# Reading a Helical, Charge-Rich Surface: Problems in Minibinder Design

The target is a DUF4142 domain-containing protein from Bacteroidota; the sequence used may be one domain of it. The binder is a 66-residue minibinder. All structures here are computed models, and each binding change is judged by a structure predictor's interface score, never by a laboratory measurement.

Target sequence: MKNKLIVPLMSLMLSATVLDAQDRTDPVKEANSANEKKSDQKLVNEDDAQFLVKSADARMMDSREGKLALERGTTAAIRNYGSLMVKDQAMLLGKIKQLATNRKISLPADISNDKKEGHDELREKTGEDFDKKFIKMMIIDHERDVKLFKKAVESDDKDISNFAKKYQPMIQSHLDKINAIKG

Starting binder sequence: MTKAERLAALREIAQQAPEDPVAPWERLQELRQRPDFDVDEAADDLGIPLQTLKNRIMDLEDLAEQ

Here is the predicted structure of the unmutated complex.
């Protein structure tokens, strides 16, 4: 009764536990933890830090997914959208890094573990299955980004609110384009 | 919509392989149009990882379009 859980399941569970522990080293959670400590010390604004962290994570992901779409998209529309992601998201990330540095806000060095999982799942797709999953991922992620930028427009930090005002139309355009591709 | 009604709708949206996918898909479309809908908060409210919720949404769309 006790258990055969011991040797073969323990090997699987130890392997899963080791993978879980390595996966729990999450770049976004690390950045958020550092910024929460600074916010508790009144050194940074928590809402501004959350915007910059979430947006940096999203820009890095969109660039990676864009590169994958350039390589695997089956239509010119998908490949061109991928090229747009690589270009525009890299530019936005550069500006987000400047805003964060000027405010001593910690940014993630890599995409979140959640996004790594999504990227791996997309990388396993080919042909039309790739195109369909890519479109759905981009729609969900850009709907999130539109709302994220809309909230940041309300920041009391004029540089952050002005950044969000300036680039919210670009994010909306990215969403409109991927919706048009989906049909 | 009350907080309890919102959470019930989120639970239906996050179901794997629902018997009737059309109703929760339609409710998701209504929620997504709301200015206060935030998929990060939705995942937190459900107690699941964000990518898990995104996958459920994409699967729900596929099922509802059959």
């Amino acid at each position: 009764m006790k258990n055969k859980l011991i040797v073969p399941l323990m090997s699987l569970m130890l392997s899963a536990t080791v993978l879980d522990a390595q996966d729990r080293t999450d770049p976004v959670k690390e950045a958020n933890s550092a910024n929460e400590k600074k916010s508790d010390q009144k050194l940074v604004n928590e809402d501004d830090a959350q915007f910059l962290v979430k947006s940096a994570d999203a820009r890095m992901m969109d660039s990676r997914e864009g590169k994958l779409a350039l390589e695997r998209g089956t239509t010119a529309a998908i490949r061109n959208y991928g090229s747009l992601m690589v270009k525009d998201q890299a530019m936005l990330l550069g500006k987000i890094k400047q805003l964060a540095t000027n405010r001593k806000i910690s940014l993630p060095a890599d995409i979140s573990n959640d996004k790594k999982e999504g990227h791996d799942e997309l990388r396993e797709k080919t042909g039309e299955d790739f195109d369909k999953k890519f479109i759905k991922m981009m729609i969900i992620d850009h709907e999130r980004d539109v709302k994220l930028f809309k909230k940041a427009v309300e920041s009391d930090d004029k540089d952050i609110s002005n950044f969000a005002k300036k680039y919210q139309p670009m994010i909306q355009s990215h969403l409109d384009k991927i919706n048009a591709i989906k049909g | 919509m009350t907080k309890a009604e919102r959470l019930a709708a989120l639970r239906e949206i996050a179901q794997q392989a629902p018997e009737d996918p059309v109703a929760p898909w339609e409710r998701l479309q209504e929620l997504r149009q709301r200015p206060d809908f935030d998929v990060d908060e939705a995942a937190d409210d459900l107690g699941i990882p964000l990518q898990t919720l995104k996958n459920r949404i994409m699967d729900l769309e596929d099922l509802a379009e059959q």

The site lies on target helices. It is crowded with charge: acidic D114, E121, D141 and E143 sit among basic K54, K133, K136, R144, K147 and K182. M137 and I140 provide a small greasy patch, and G118 leaves an open spot.

The starting binder meets this surface mainly with helix 4. There K54 pairs with the target's D141, E61 with K182 and D62 with K136, while I57 and M58 cover I140. Helix 2 contributes R32, which pairs with E143, and helix 3 contributes D40, which pairs with the target's K54 and R144. Between them, a loop holds K147 through the binder's backbone.

Each problem changes the working design, meaning the best one so far. Try to predict the answer before reading it.

## 1. R32H

R32 sits on helix 2 of the binder, facing an acidic part of the target. What happens when it becomes histidine?

Result: The variant is far inferior by the score, so the starting design remains the working design. R32 forms a salt bridge with the target's E143, and its backbone hydrogen-bonds to K147. With H32 the model no longer settles on a trustworthy pose, so no new contacts can be read. A likely reason is charge: histidine is shorter than arginine and mostly neutral at ordinary pH, a weaker partner for E143.

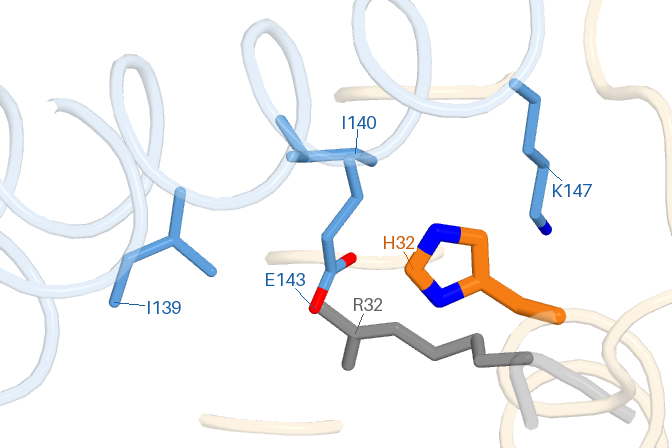
R32H in close-up, old side chain gray and new one orange, with the target's I139, I140, E143 and K147 in blue. Dashes in these pictures mark polar contacts in a single prediction; the description keeps to bonds found in a majority of the models.

## 2. L50D

L50 lies on helix 4, at the edge of the interface. How does the design respond to an aspartate there?

Result: It underperforms in silico by a wide margin, and the working design is unchanged. L50 makes only light contact with the target's D114 and R144, yet with D50 the predicted pose is lost. The mutation swaps a greasy side chain for a negative one close to D114, and repulsion between like charges may contribute, although R144 is also near.

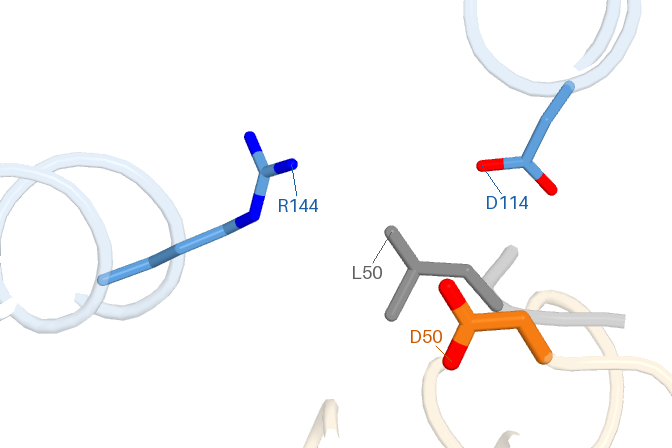
L50D in close-up, the variant laid onto the earlier design's pose, with the target's D114 and R144.

## 3. Q51F

Q51 is next along helix 4, near G118. Does a large aromatic side chain suit this position?

Result: By the score, this variant is far worse than the working design, which stays as it is. Q51 packs against the target's D114 and G118, and its backbone hydrogen-bonds to D114. With F51 no dependable pose emerges. Phenylalanine is bulkier and cannot hydrogen-bond through its side chain, which may count against it in this setting.

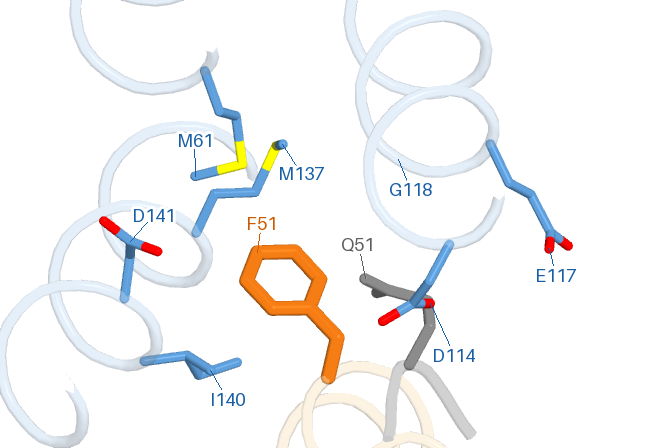
Q51F in close-up, with the target's M61, D114, E117, G118, M137, I140 and D141.

## 4. E61P

E61 sits well inside helix 4, facing lysines. What does proline do there?

Result: The variant is heavily inferior by the score, and the starting design is kept. E61 packs against the target's K136 and forms a salt bridge with K182. The model finds no reliable pose for P61. Proline removes the negative charge and also tends to break helices, so either effect could be responsible.

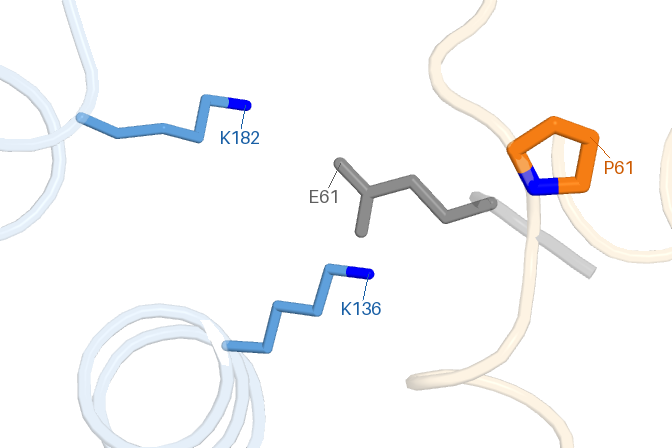
E61P in close-up, with the target's K136 and K182.

## 5. M58I

M58 lies on helix 4 over the target's greasy patch. Is isoleucine a good exchange for methionine?

Result: M58I outperforms the starting design in silico and becomes the working design. Both side chains pack on the target's K136, M137 and I140, so the local contacts do not account for the gain. Elsewhere, N55 gains a hydrogen bond to K133 and E65 a salt bridge with K136, while the binder's K54 is no longer close to the like-charged K115. These added polar contacts may explain the improvement.

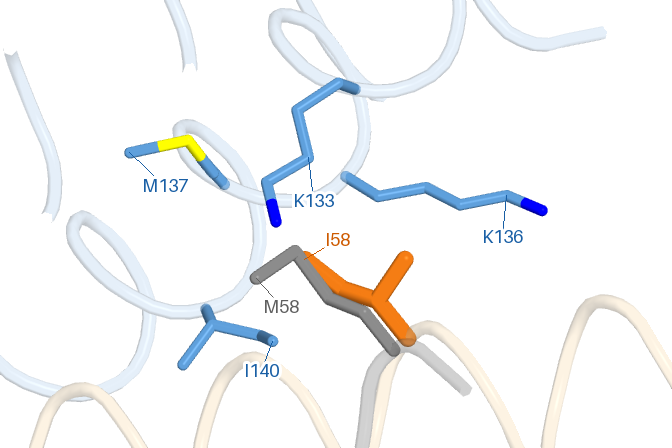
M58I in close-up, with the target's K133, K136, M137 and I140.

## 6. A14W + V39I

A14 is on helix 1 and V39 on helix 3, beside the target's R144. What do these two mutations do together?

Result: The pair is superior by the score, and both mutations are carried forward alongside M58I. Neither A14 nor W14 shows a steady target contact, and V39 and I39 both pack on R144. The contacts therefore leave the gain unexplained. Isoleucine is slightly larger than valine and may cover R144 a little better, but no variant separates the two mutations.

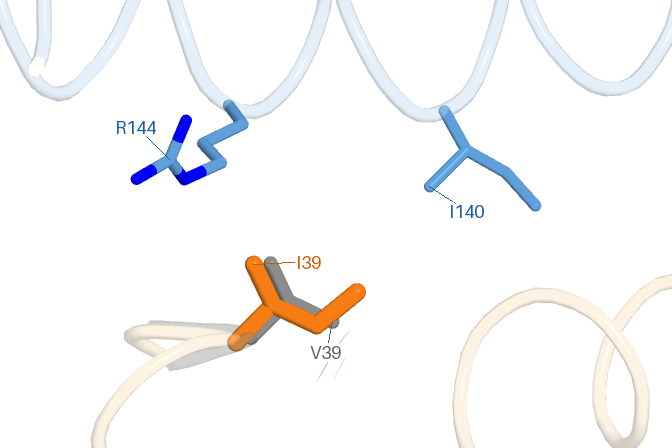
V39I in close-up, with the target's I140 and R144.

## 7. K54F

The binder's K54, on helix 4, lies between a greasy residue and an acidic one. Can phenylalanine replace it?

Result: The score is about level, so the working design stays put. K54 packs on the target's I140 and pairs with D141; F54 packs on both but gives up the salt bridge. Nearby, P49 now packs on D114, L50's backbone hydrogen-bonds to D114, and Q51 trades G118 for K115. Greasy contact plausibly makes up for the lost charge pair.

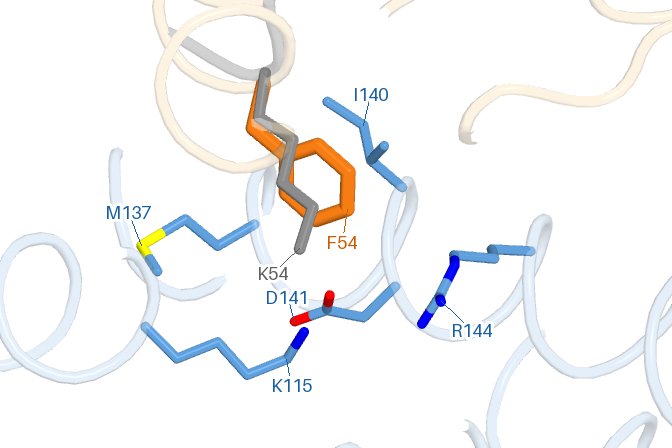
K54F in close-up, with the target's K115, M137, I140, D141 and R144.

## 8. N55Q + D62L

Both residues are on helix 4: N55 among polar groups, D62 near a lysine. How does the design take a longer amide and a greasy side chain?

Result: This variant underperforms badly in silico and is not carried forward. N55 hydrogen-bonds to the target's E121 and K133, and D62 forms a salt bridge with K136. The pose becomes unreliable with both mutations in place. Leucine cannot pair with K136, and glutamine's extra length may disturb the polar contacts, but the pair does not show which matters.

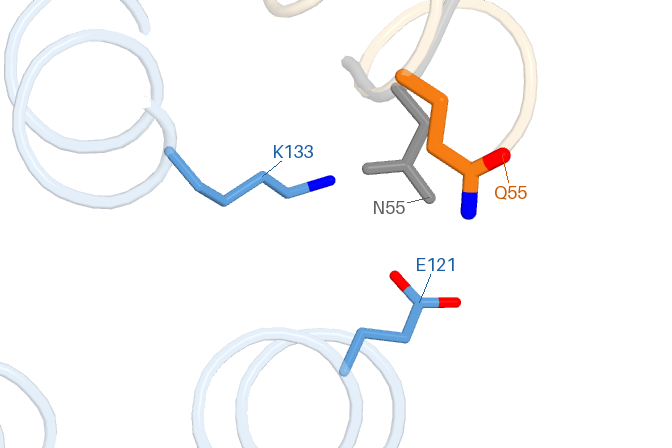
N55Q in close-up, the variant laid onto the earlier design's pose, with the target's E121 and K133.

## 9. E61Y + D62Y

These neighbors on helix 4 both face lysines. What if both acids become tyrosine?

Result: The double variant is far inferior by the score, leaving the working design in place. E61 packs on the target's K136 and pairs with K182, while D62 pairs with K136. Y61 packs on K136 and I140; Y62 packs on K132 and K136 and its side chain hydrogen-bonds to K132's backbone. Contact is plentiful, but both salt bridges are gone, and losing two negative charges beside lysines is a reasonable explanation.

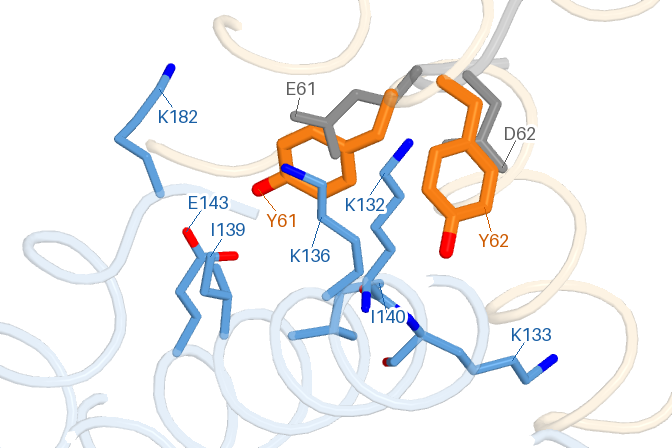
E61Y and D62Y in close-up, with the target's K132, K133, K136, I139, I140, E143 and K182.

## 10. Q51F

This mutation returns, now in a working design that carries M58I, A14W and V39I. Does the new background change the answer?

Result: Here the variant roughly ties with the working design, which is retained. F51 keeps the backbone hydrogen bond to the target's D114 and the packing on D114 and G118, and adds packing on E117 and E121. The extra contact brings no predicted gain, perhaps because a greasy ring gets little from acidic neighbors. Why this background tolerates F51 is not visible in the contacts.

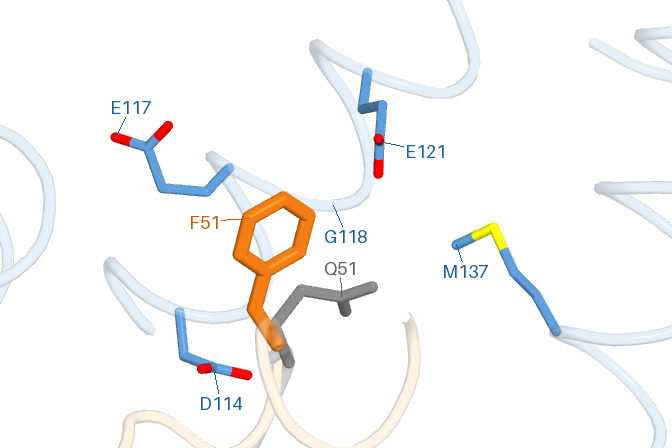
Q51F in close-up, with the target's D114, E117, G118, E121 and M137.

## 11. L50F + I57R

L50 and I57 both point toward the target from helix 4. What follows from a larger ring at one and a positive charge at the other?

Result: The variant falls far below the working design by the score and is dropped. L50 packs on the target's R144, and I57 on I140. F50 reaches I140, D141 and R144, while R57 still packs on I140 and pairs with E143. However, the binder shifts: R32, R34 and F37 lose their backbone hydrogen bonds to K147, though D38 and D40 now pair with that lysine, and K54 adds packing on D141. The added bulk and charge may force this shift, with neither mutation singled out.

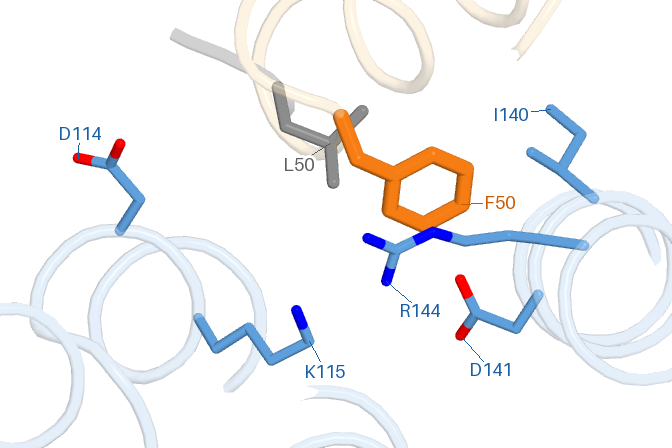
L50F in close-up, with the target's D114, K115, I140, D141 and R144.

## 12. I57L

I57 covers the target's I140 from helix 4. Will leucine, equally greasy, serve as well?

Result: It is inferior by the score, plainly though not drastically, and I57 stays. Both side chains pack on I140, so the listed contacts show no difference. Since size and polarity are nearly equal, the side chain's branching may be what matters.

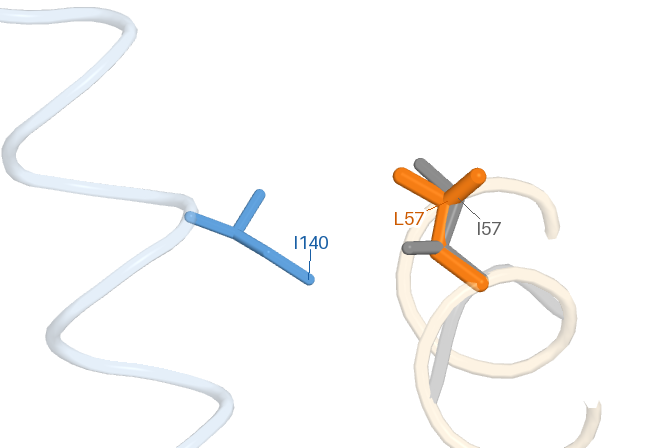
I57L in close-up, with the target's I140.

## 13. R32K + D62I

R32 is on helix 2 and D62 on helix 4, each facing an opposite charge. What happens when one keeps its charge and the other loses it?

Result: The pair underperforms in silico by a large margin, and neither mutation is kept. R32 pairs with the target's E143 and its backbone hydrogen-bonds to K147; D62 pairs with K136. The variant has no pose worth trusting. I62 cannot pair with K136, and lysine may be a poorer fit than arginine, but their shares cannot be separated.

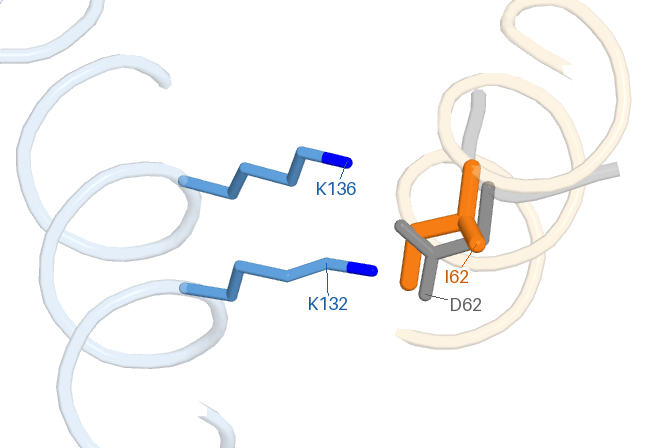
D62I in close-up, the variant laid onto the earlier design's pose, with the target's K132 and K136.

## 14. D40E

D40, on helix 3, faces two basic residues. Does a longer acid change anything?

Result: There is essentially no change by the score, and D40 is retained. Both acids form salt bridges with the target's K54 and R144. The shared negative charge probably explains the tie.

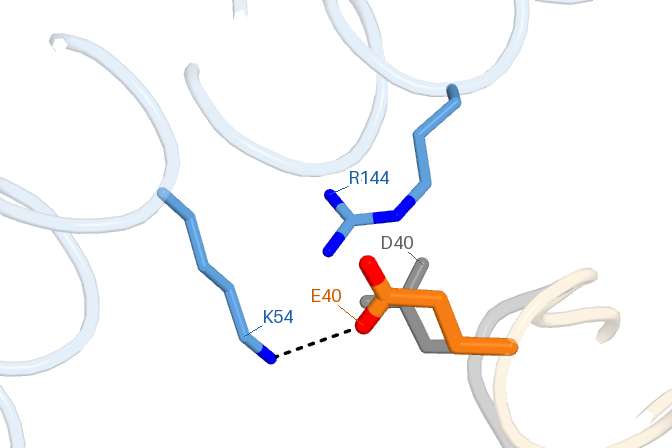
D40E in close-up, with the target's K54 and R144.

## 15. F37Q + N55Y

F37 is in the loop before helix 3, and N55 is on helix 4. How does the design fare with a polar loop residue and an aromatic helix residue?

Result: The variant is much worse by the score, so the working design stands. F37's backbone hydrogen-bonds to the target's K147, and N55 hydrogen-bonds to E121 and K133. With both mutations, the predicted pose cannot be relied on. Tyrosine's bulk could disturb the polar site, and glutamine removes an aromatic ring, but this pair alone cannot apportion the loss.

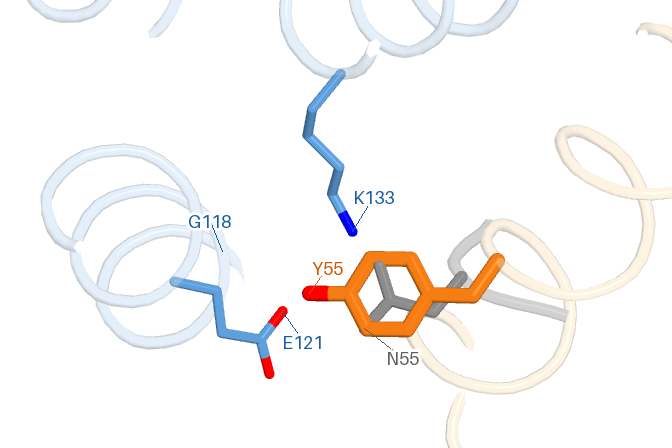
N55Y in close-up, the variant laid onto the earlier design's pose, with the target's G118, E121 and K133.

## 16. D62Q

D62 faces the target's K136 from helix 4. What if its charge is removed but its polarity kept?

Result: The variant matches the working design closely, and D62 is kept. D62's salt bridge with K136 gives way to a faint contact from Q62. This one charge seems dispensable, perhaps because E61 and E65 also engage K136.

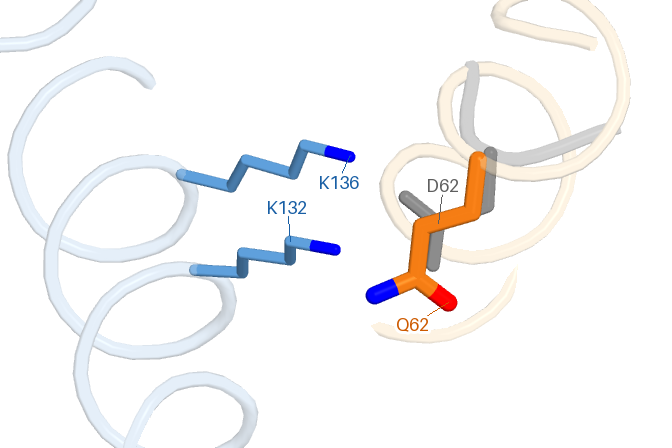
D62Q in close-up, with the target's K132 and K136.

## 17. F37R + L50H

F37 is in the loop near the target's K147, and L50 is on helix 4. What do two more polar side chains do?

Result: This variant is far inferior by the score and is set aside. The backbone at position 37 still hydrogen-bonds to K147, but L50's packing on R144 shrinks to a slight touch on D114 from H50. D38 gains packing on R144 and K147, and D40 on R144. In exchange, I39 loses R144, D40 loses its salt bridge with the target's K54, and Q51 loses its packing on D114. Less greasy contact may weaken the predicted interface, though the pair hides each share.

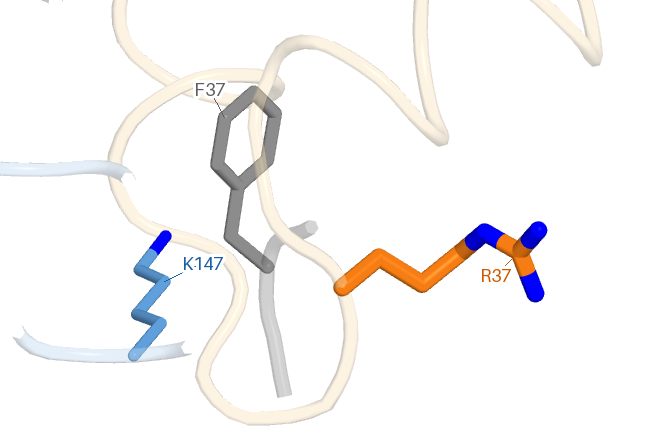
F37R in close-up, with the target's K147.

## 18. F37Q

Here the loop mutation F37Q stands alone. Is the aromatic ring needed if the backbone can still bond?

Result: The variant underperforms in silico by a wide margin, and F37 remains. The backbone hydrogen bond to the target's K147 survives, so the listed contacts do not explain the loss. The missing greasy ring is the likely cause, possibly through its support of the binder's own loop.

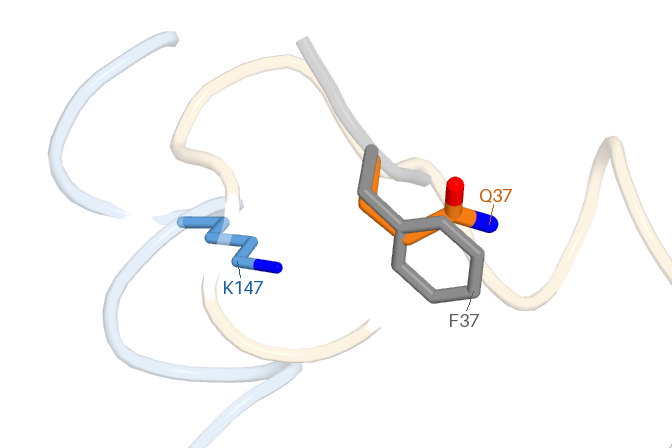
F37Q in close-up, with the target's K147.

## The best design

The overall best is the working design from problem 6, carrying M58I, A14W and V39I. It is far superior to the start by the score, and its predicted interface is confident.

Final binder sequence: MTKAERLAALREIWQQAPEDPVAPWERLQELRQRPDFDIDEAADDLGIPLQTLKNRIIDLEDLAEQ

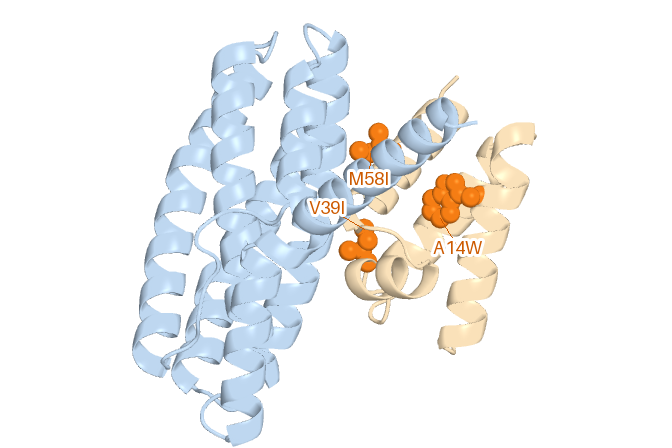
The whole final complex, target pale blue and binder pale orange, with the side chains that differ from the start as orange spheres.

## What this target wants from a binder

The predictions favor a helix 4 that sets greasy side chains on I140 and M137 and places acids around them for the lysines. Isoleucine is preferred at 58 over methionine and at 57 over leucine. E61 looks important: proline there is costly, and so is tyrosine, though the latter came with D62Y. D62 itself can become glutamine without a predicted penalty, while greasy or aromatic replacements failed only in company with other mutations.

Away from that helix, an arginine at 32 is favored opposite E143; histidine fails alone, and lysine fails alongside D62I. Position 40 needs an acid, aspartate or glutamate, for the target's K54 and R144. F37 should keep its ring, even though its visible contact comes from the backbone.

Some positions give more room. At 54, lysine and phenylalanine score alike. At 51, phenylalanine is tolerated only in the improved background. L50 is best left greasy: aspartate fails alone, while phenylalanine and histidine were tried only in losing pairs. N55 is best left alone too, though its replacements were never tested singly.

The predictions advise against proline within helix 4, against stripping several acids from the lysine-rich side, and against assuming that more contact means a better score. The benefit of A14W with V39I is clear only for the pair.